User: The target is transcription antitermination protein RfaH, from Bacteroidota.
Target sequence: MNFIIGWYILYVKSRCEKKVYESLKDISLESFLPQTKTIKQWSDRKKIIVKPLFPSYVFVNVNSSLEFHKALSVNGACTYIRFGKEYARVTEKEINQLKLLIGDKNISDIETHAELPKIGEVKKITYGPLNGLDCEIIKADNHNKIIVRIDSLQQNIMATIPSYILSKTSII
Starting binder, a nanobody numbered sequentially along its chain: EVQLQASGGGLVQAGGSLRLSCAASRSISDAIAMGWYRQAPGKQRELVASIFSNGNLDYPDSVKGRFAISRDNAENTVYLQMNSLKPEDTAVYYCNTKYPPLREFWGQGTQVTVSS

Folding the sequences together gives this model.
């Protein structure tokens, strides 16, 4: 069987995403756990909640069939995600798009949607900490939304960004 | 859309056995996970058993050794064999399927009552 190197999706036990991520690092496997921070109002206090962007998913950059099987040996790892008969893979570009999106502290209200109609042209942000991000833009008064499409996951990510981040974009 | 029909619940004496069934309206071969969950009054829903696409199984310690999950791909059905039942196993039992990408479906549930 021909093995294809690249980013795979490890399906893990609920609420074990961080544990599995750390265990993968401990055995020297490159991995990625996209997380979001949300602020919950609790009576008269605010609490920061950190959640996986994709529940039960941990991304693993696999360079051999040995590494593919080694990742499954981590406690809490359950199986690899498949679409039909094929293991799901995510492109390096898509991984980098996700890293840009979740790494910026000025982005809020990040959420995933399985089905979102195309709303406009895809533009590349060419300025600031989101430089290189490809997204569709929905402009509103003080609340601009972007949509980042991750086709390999059949998922779309909506987020709210400040208007000044949109000062420079280019059409792709 | 996947519809799940859970059945097989009922009233049973402590120490007894029940077998739950969950029939899916479409092929389960594409599911990443199928499982059983339960919710007792006033408590949060908890995992009881999972079977994954590669055949791996998961049970919490509270039921390990007493419960067994299995599947029949030809009938699109997953089963939960419950042995050595205890009053604390009393709950509504729900079956669940998960399909990529991030799709999840639940059955209506079946009541299991274990009398002391």
């Amino acid at each position: 069987m021909n093995f294809i190197i690249g980013w795979y999706i490890l399906y893990v036990k609920s609420r074990c995403e961080k544990k599995v991520y750390e265990s993968l690092k401990d055995i020297s496997l490159e991995s990625f756990l996209p997380q979001t921070k949300t602020i919950k109002q609790w009576s008269d206090r605010k609490k920061i909640i950190v959640k996986p962007l994709f529940p039960s998913y941990v991304f693993v950059n696999v360079n051999s069939s040995l590494e593919f099987h080694k990742a499954l040996s981590v406690n809490g790892a359950c199986t690899y995600i498949r679409f039909g008969k094929e293991y799901a893979r995510v492109t390096e570009k898509e991984i980098n798009q996700l890293k840009l999106l979740i790494g910026d502290k000025n982005i809020s209200d990040i959420e995933t949607h399985a089905e979102l109609p195309k709303i406009g042209e895809v533009k590349k942000i060419t300025y600031g900490p989101l430089n290189g991000l490809d997204c569709e833009i929905i402009k509103a008064d003080n609340h601009n939304k972007i949509i980042v499409r991750i086709d390999s996951l059949q998922q779309n990510i909506m987020a709210t960004i400040p208007s000044y981040i949109l000062s420079k974009t280019s059409i792709i | 859309e996947v519809q799940l029909q859970a059945s097989g619940g009922g009233l049973v004496q402590a120490g007894g056995s029940l077998r739950l069934s969950c029939a899916a309206s479409r092929s389960i071969s594409d599911a990443i996970a199928m499982g059983w969950y339960r919710q007792a009054p006033g408590k949060q829903r908890e995992l009881v058993a999972s079977i994954f696409s590669n055949g791996n199984l998961d049970y919490p310690d509270s039921v390990k050794g007493r419960f067994a999950i299995s599947r029949d791909n030809a009938e699109n059905t997953v089963y939960l064999q419950m042995n050595s039942l205890k009053p604390e196993d009393t709950a509504v039992y729900y079956c669940n399927t998960k399909y990529p990408p991030l799709r999840e479906f639940w059955g209506q549930g079946t009541q299991v009552t274990v009398s002391s």
The structures and the outcomes are all computed, so each result is a predicted change in binding, not a measured one. What would you expect if S53->I and L57->T, both in CDR2, were applied to the binder and then tested against the target?

Advisor: Expect much weaker binding, probably, so the baseline stays as it is. In the baseline model, S53 hydrogen-bonds to the target's T79, while L57 has no steady contact with the target. With both substitutions, the model finds no placement it can trust, so there are no new contacts to read. Isoleucine's side chain cannot hydrogen-bond, so the link to T79 would go, but the pair can't show whether that or the change at 57 does the harm.

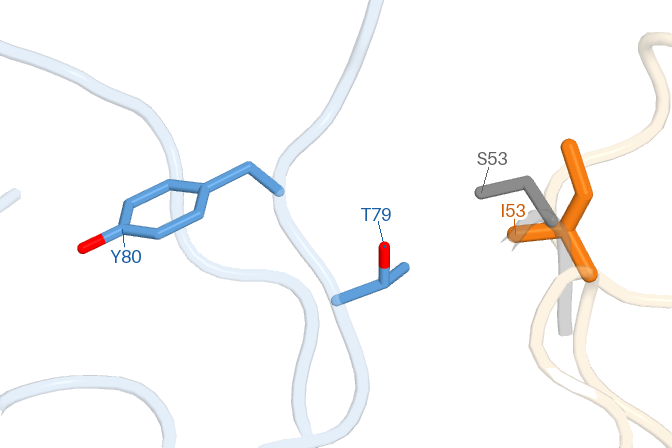
S53->I in close-up, with the old side chain gray, the new one orange and the target's T79 and Y80 blue. Here and below, any dashes link polar atoms that lie close in one sampled model; the text follows the consensus of the predictions, so the two can differ.

User: Evaluate how P100->N with L102->I, two CDR3 substitutions, affects this binder compared with the baseline.

Advisor: It probably underperforms the baseline by a wide margin, and neither substitution is kept. P100 rests against the target's I81 and F83. L102 reaches F54, Y57 and Q155, and its backbone hydrogen-bonds to Y57. The changed binder has no reliable modelled pose. One plausible reason is that asparagine's polar side chain suits the nonpolar I81 and F83 less well than proline. Isoleucine is as greasy as leucine but shaped differently, and its share of the loss is unknown.

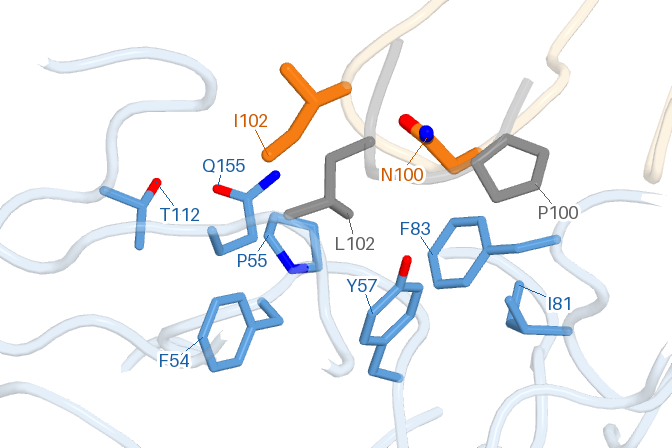
P100->N and L102->I in close-up, with target residues F54, P55, Y57, I81, F83, T112 and Q155.

User: Is binding lost with I32->L in CDR1 and F52->Y in CDR2?

Advisor: No, a plain gain is predicted, and both substitutions join the baseline. I32 packed against the target's Y11, T79 and I81; L32 keeps Y11 and I81. F52 lay on Y11, C78 and T79; Y52 covers Y11, K13 and C78, and its side chain also hydrogen-bonds to the backbone of S14. There are costs nearby: S53 loses its hydrogen bond to T79, and N56 loses the one to the backbone of C78. Tyrosine probably helps by adding a polar group to an aromatic ring, though this pair alone can't divide the credit.

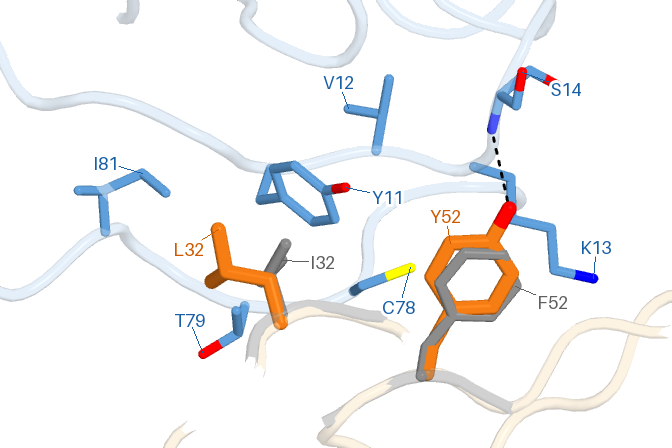
I32->L and F52->Y in close-up, the old binder laid onto the new pose, with target residues Y11, V12, K13, S14, C78, T79 and I81.

User: True or false: L102->S with R103->N, both in CDR3, strengthens binding to the target.

Advisor: False; binding is predicted to get weaker, and the baseline is unchanged. L102 fills a patch formed by the target's F54, Y57 and Q155, whereas S102 only grazes Q155. R103 made slight contact with Q154, and N103 makes an equally slight one with A114. Next door, the backbone of P101 swaps its hydrogen bond from Q155 to Y57. The likeliest reason is that serine is too small and polar to replace leucine beside two aromatic residues, though R103->N could contribute.

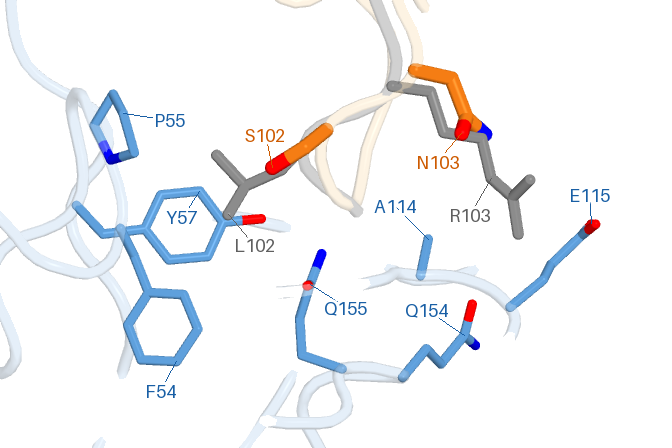
L102->S and R103->N in close-up, with target residues F54, P55, Y57, A114, E115, Q154 and Q155.

User: What would you expect from N56->S in CDR2 together with P101->G in CDR3?

Advisor: Expect much weaker binding, likely, so neither is carried forward. In the baseline, N56 packs against the target's K13. P101 lies on F83 and Q154, and its backbone hydrogen-bonds to Q155. The model can't place the double variant with any confidence. Both substitutions shrink a side chain that touches the target, which may matter, but nothing here separates one from the other.

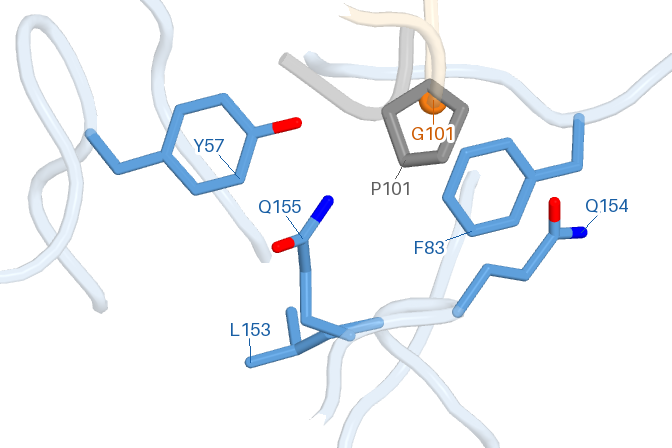
P101->G in close-up, the variant laid onto the earlier design's pose, with target residues Y57, F83, L153, Q154 and Q155.

User: Evaluate P101->G again, this time paired with M34->A in CDR1, against the same baseline.

Advisor: It probably outperforms the baseline, by a plain margin, and both substitutions are kept. Position 34 has no steady target contact before or after. G101 gives up the packing on F83 and Q154, but its backbone now hydrogen-bonds to both Y57 and Q155. Elsewhere, D58 comes to pack on K13, while L102 loses its backbone bond to Y57. Glycine has no side chain to get in the way, which may let the backbone sit well here. M34->A could also help indirectly, so the credit stays shared.

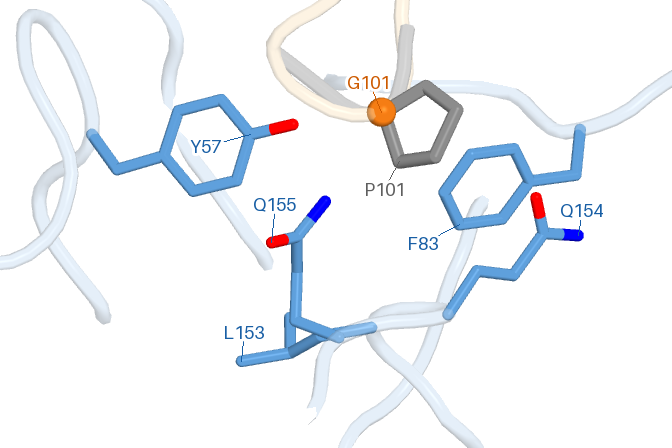
P101->G in close-up, with target residues Y57, F83, L153, Q154 and Q155.

User: Is binding lost with N56->S on its own?

Advisor: Yes, a large decline is predicted, and N56 stays. In the baseline it makes only light contact with the target's K13 and A77. With S56 the binder is modelled in a different pose, where the serine just grazes L66. Such slight contacts don't explain so large a drop. The result does make N56->S the likelier culprit in step five, since P101->G is now part of a better baseline.

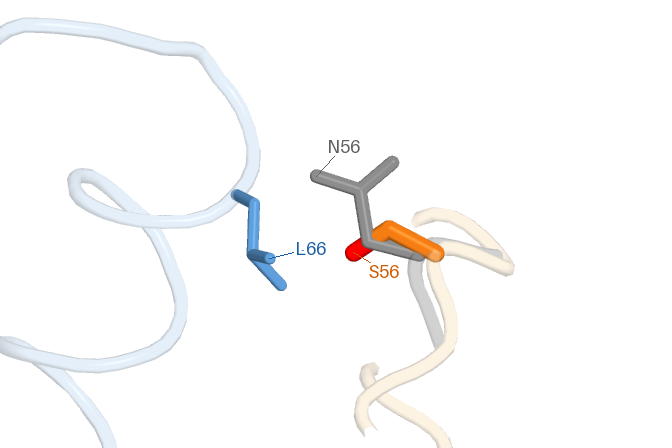
N56->S in close-up, the old binder laid onto the new pose, with target residue L66.

User: True or false: S53->I, now without L57->T, strengthens binding to the target.

Advisor: True, binding is predicted to improve plainly, and I53 enters the baseline. Since step three, S53 has had only a faint contact with T79; I53 packs firmly against it. The larger, nonpolar side chain probably covers more of that strand residue. The same substitution fared badly in step one, but there it came with L57->T and on a different baseline, where S53 still had a hydrogen bond to lose. Which difference matters is unresolved.

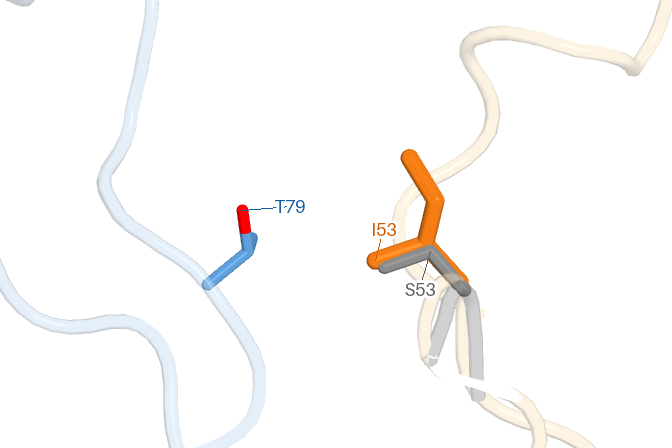
S53->I in close-up, with target residue T79.

User: What would you expect if I53->N and G101->V were applied together?

Advisor: Expect much weaker binding, probably; the baseline keeps I53 and G101. The contacts look deceptively good. N53 still packs on the target's T79, and V101 keeps the backbone hydrogen bonds to Y57 and Q155 while adding packing on F83 and Q154. The one listed loss is L102's packing on Q155. That seems too little to account for a large drop, and the two substitutions can't be told apart.

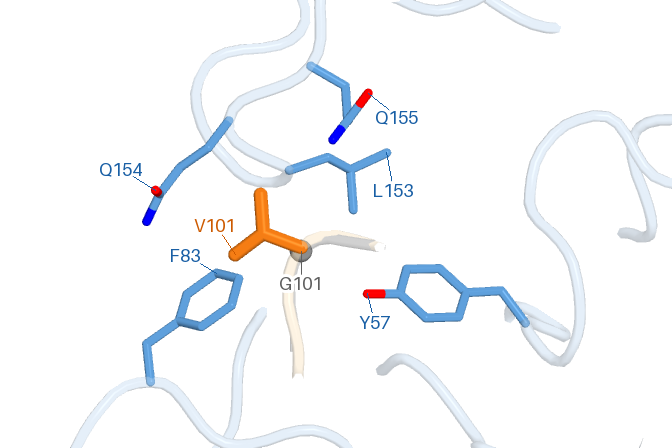
G101->V in close-up, with target residues Y57, F83, L153, Q154 and Q155.

User: Evaluate how A33->T, in CDR1, affects this binder compared with the baseline.

Advisor: It probably underperforms the baseline, so A33 remains. Alanine only brushes the target's Y11, and threonine gains a hydrogen bond to it. Yet in CDR3, G101 loses its backbone hydrogen bonds to both Y57 and Q155, and L102 no longer packs on F54. The likely reading is that one new polar contact doesn't repay those losses, perhaps because the bulkier threonine shifts the binder slightly.

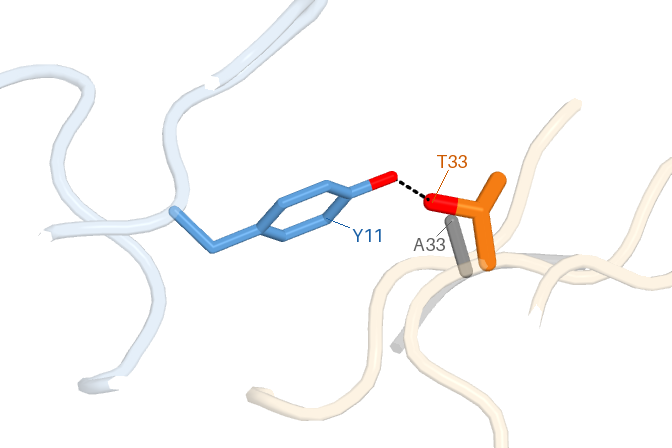
A33->T in close-up, with target residue Y11.

User: Is binding lost with I53->V in CDR2 and K98->Y in CDR3?

Advisor: Yes, binding is predicted to decline sharply, and neither is adopted. I53 packs on the target's T79, and K98 has a marginal contact with Y11. No dependable pose emerges for the variant. Valine is only slightly smaller than isoleucine and just as nonpolar, so the switch from a charged lysine to a bulky aromatic may be the greater disturbance, but the pair doesn't prove it.

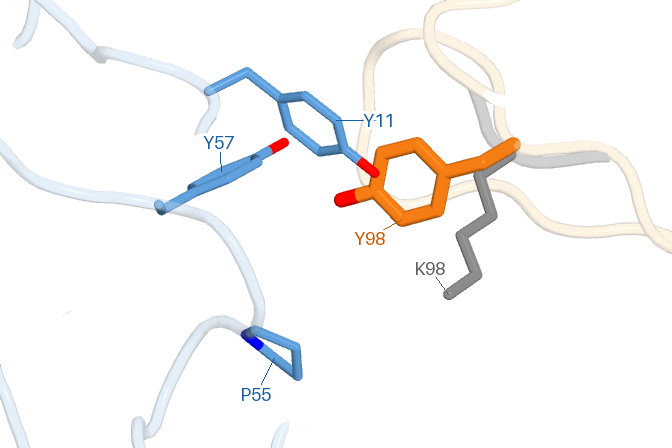
K98->Y in close-up, the variant laid onto the earlier design's pose, with target residues Y11, P55 and Y57.

User: True or false: Y52->M strengthens binding to the target.

Advisor: False; binding is predicted to get weaker, and Y52 stays. M52 still packs on the target's Y11, K13 and C78, but the hydrogen bond to the backbone of S14 is gone, as methionine has no hydroxyl. D58 gains a salt bridge with K13, which evidently doesn't make up the difference in the prediction. The lost hydrogen bond is the most likely reason.

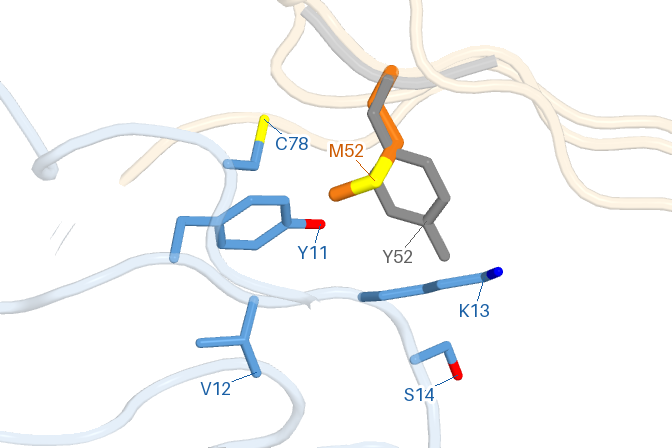
Y52->M in close-up, with target residues Y11, V12, K13, S14 and C78.

User: What would you expect from N54->Y, also in CDR2?

Advisor: Expect much weaker binding, likely, with N54 retained. The asparagine packs against the target's C78. Once tyrosine replaces it, the model no longer yields a pose worth reading. Tyrosine is far larger, so it may simply not fit in the space asparagine occupies.

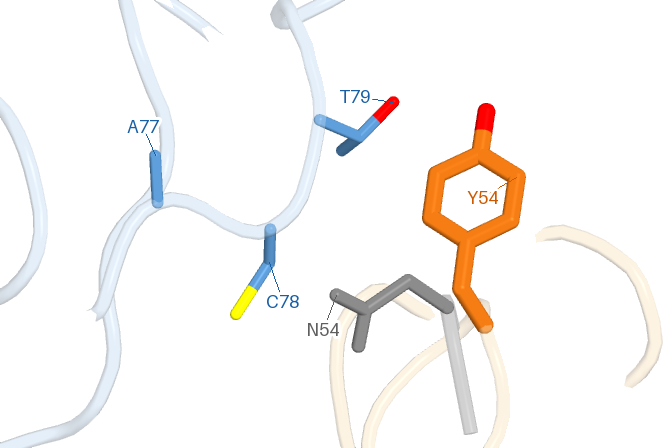
N54->Y in close-up, the variant laid onto the earlier design's pose, with target residues A77, C78 and T79.

User: Evaluate Y52->D with K98->R against the baseline.

Advisor: It probably falls far short of the baseline, and both substitutions are dropped. Y52 contributes packing on the target's Y11, K13 and C78 plus the hydrogen bond to S14's backbone; K98 barely meets Y11. The variant's pose can't be trusted. Aspartate could attract K13's positive charge, but it has no aromatic ring to lay on Y11 and C78, which is a reasonable suspect. K98->R preserves the charge, though its effect isn't isolated.

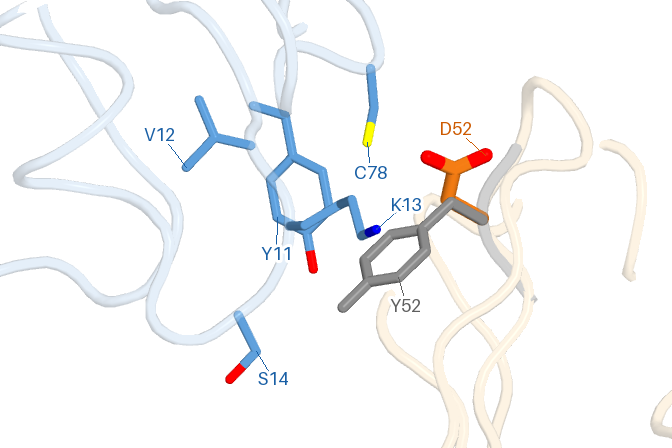
Y52->D in close-up, the variant laid onto the earlier design's pose, with target residues Y11, V12, K13, S14 and C78.

User: Is binding lost with Y52->F, which removes only the hydroxyl?

Advisor: Yes, a plain decline is predicted, so Y52 holds its place. F52 still packs on the target's Y11, K13 and C78, and on S14 as well, but it can't hydrogen-bond to S14's backbone. N54 gains a hydrogen bond to the backbone of A77, and N56 packs on K13, yet the prediction still favors tyrosine. As with methionine, the missing hydrogen bond is the probable cause.

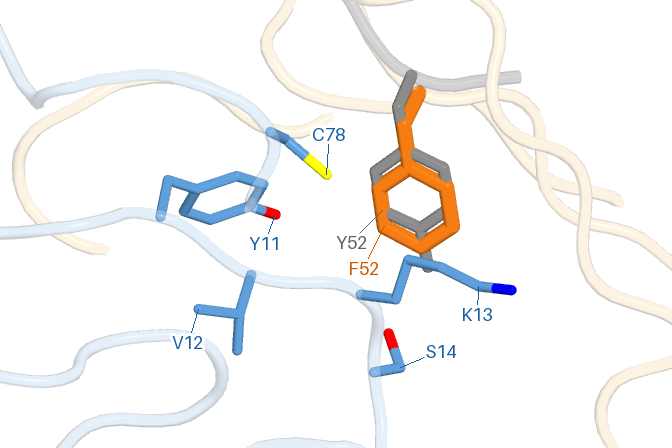
Y52->F in close-up, with target residues Y11, V12, K13, S14 and C78.

User: Which design is best overall?

Advisor: It is the baseline reached at step eight: the starting binder with I32->L, M34->A, F52->Y, S53->I and P101->G. It is predicted to bind far more strongly than the start, and its modelled interface is confident.
Best design: EVQLQASGGGLVQAGGSLRLSCAASRSISDALAAGWYRQAPGKQRELVASIYINGNLDYPDSVKGRFAISRDNAENTVYLQMNSLKPEDTAVYYCNTKYPGLREFWGQGTQVTVSS

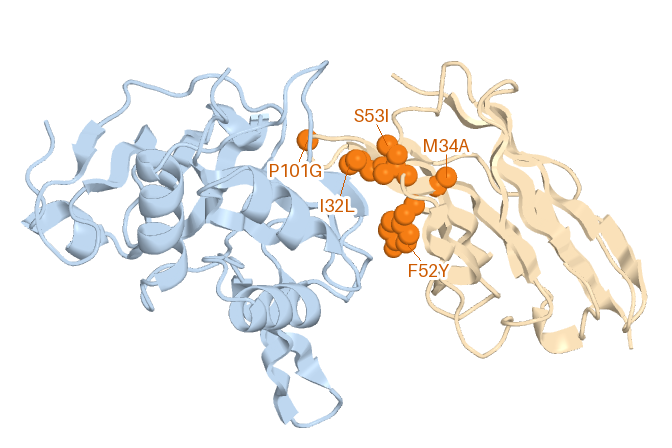
The whole final complex, with the target pale blue, the binder pale orange and the side chains that differ from the start as orange spheres.

User: So what does this target want from a binder?

Advisor: The predictions favor two groups of contacts. In CDR2, position 52 wants tyrosine: an aromatic ring for Y11, K13 and C78, and a hydroxyl for S14's backbone. Phenylalanine and methionine keep the packing and still lose out. Position 53 favors isoleucine against T79 in the current baseline. Keep asparagine at 54 and 56; tyrosine at 54 and serine at 56 are each predicted to be very costly. D58 suits the positively charged K13, though it was never varied.

In CDR3, position 102 appears to want leucine, against F54, P55, Y57 and Q155; serine and isoleucine both did poorly, but always with a partner. P100 lies on R82 and F83, and its one replacement, asparagine, also came in a pair. Glycine at 101 lets the backbone hydrogen-bond to Y57 and Q155, and valine there looks risky, with the same caution about pairing.

In CDR1, leucine at 32 packs on Y11 and I81, and a small alanine at 33 is favored over threonine. Leave K98 alone unless it can be tested singly, since both of its substitutions came in failing pairs. Above all, avoid trading a well-fitted side chain for one extra contact: several variants gained contacts and were still predicted to bind less well.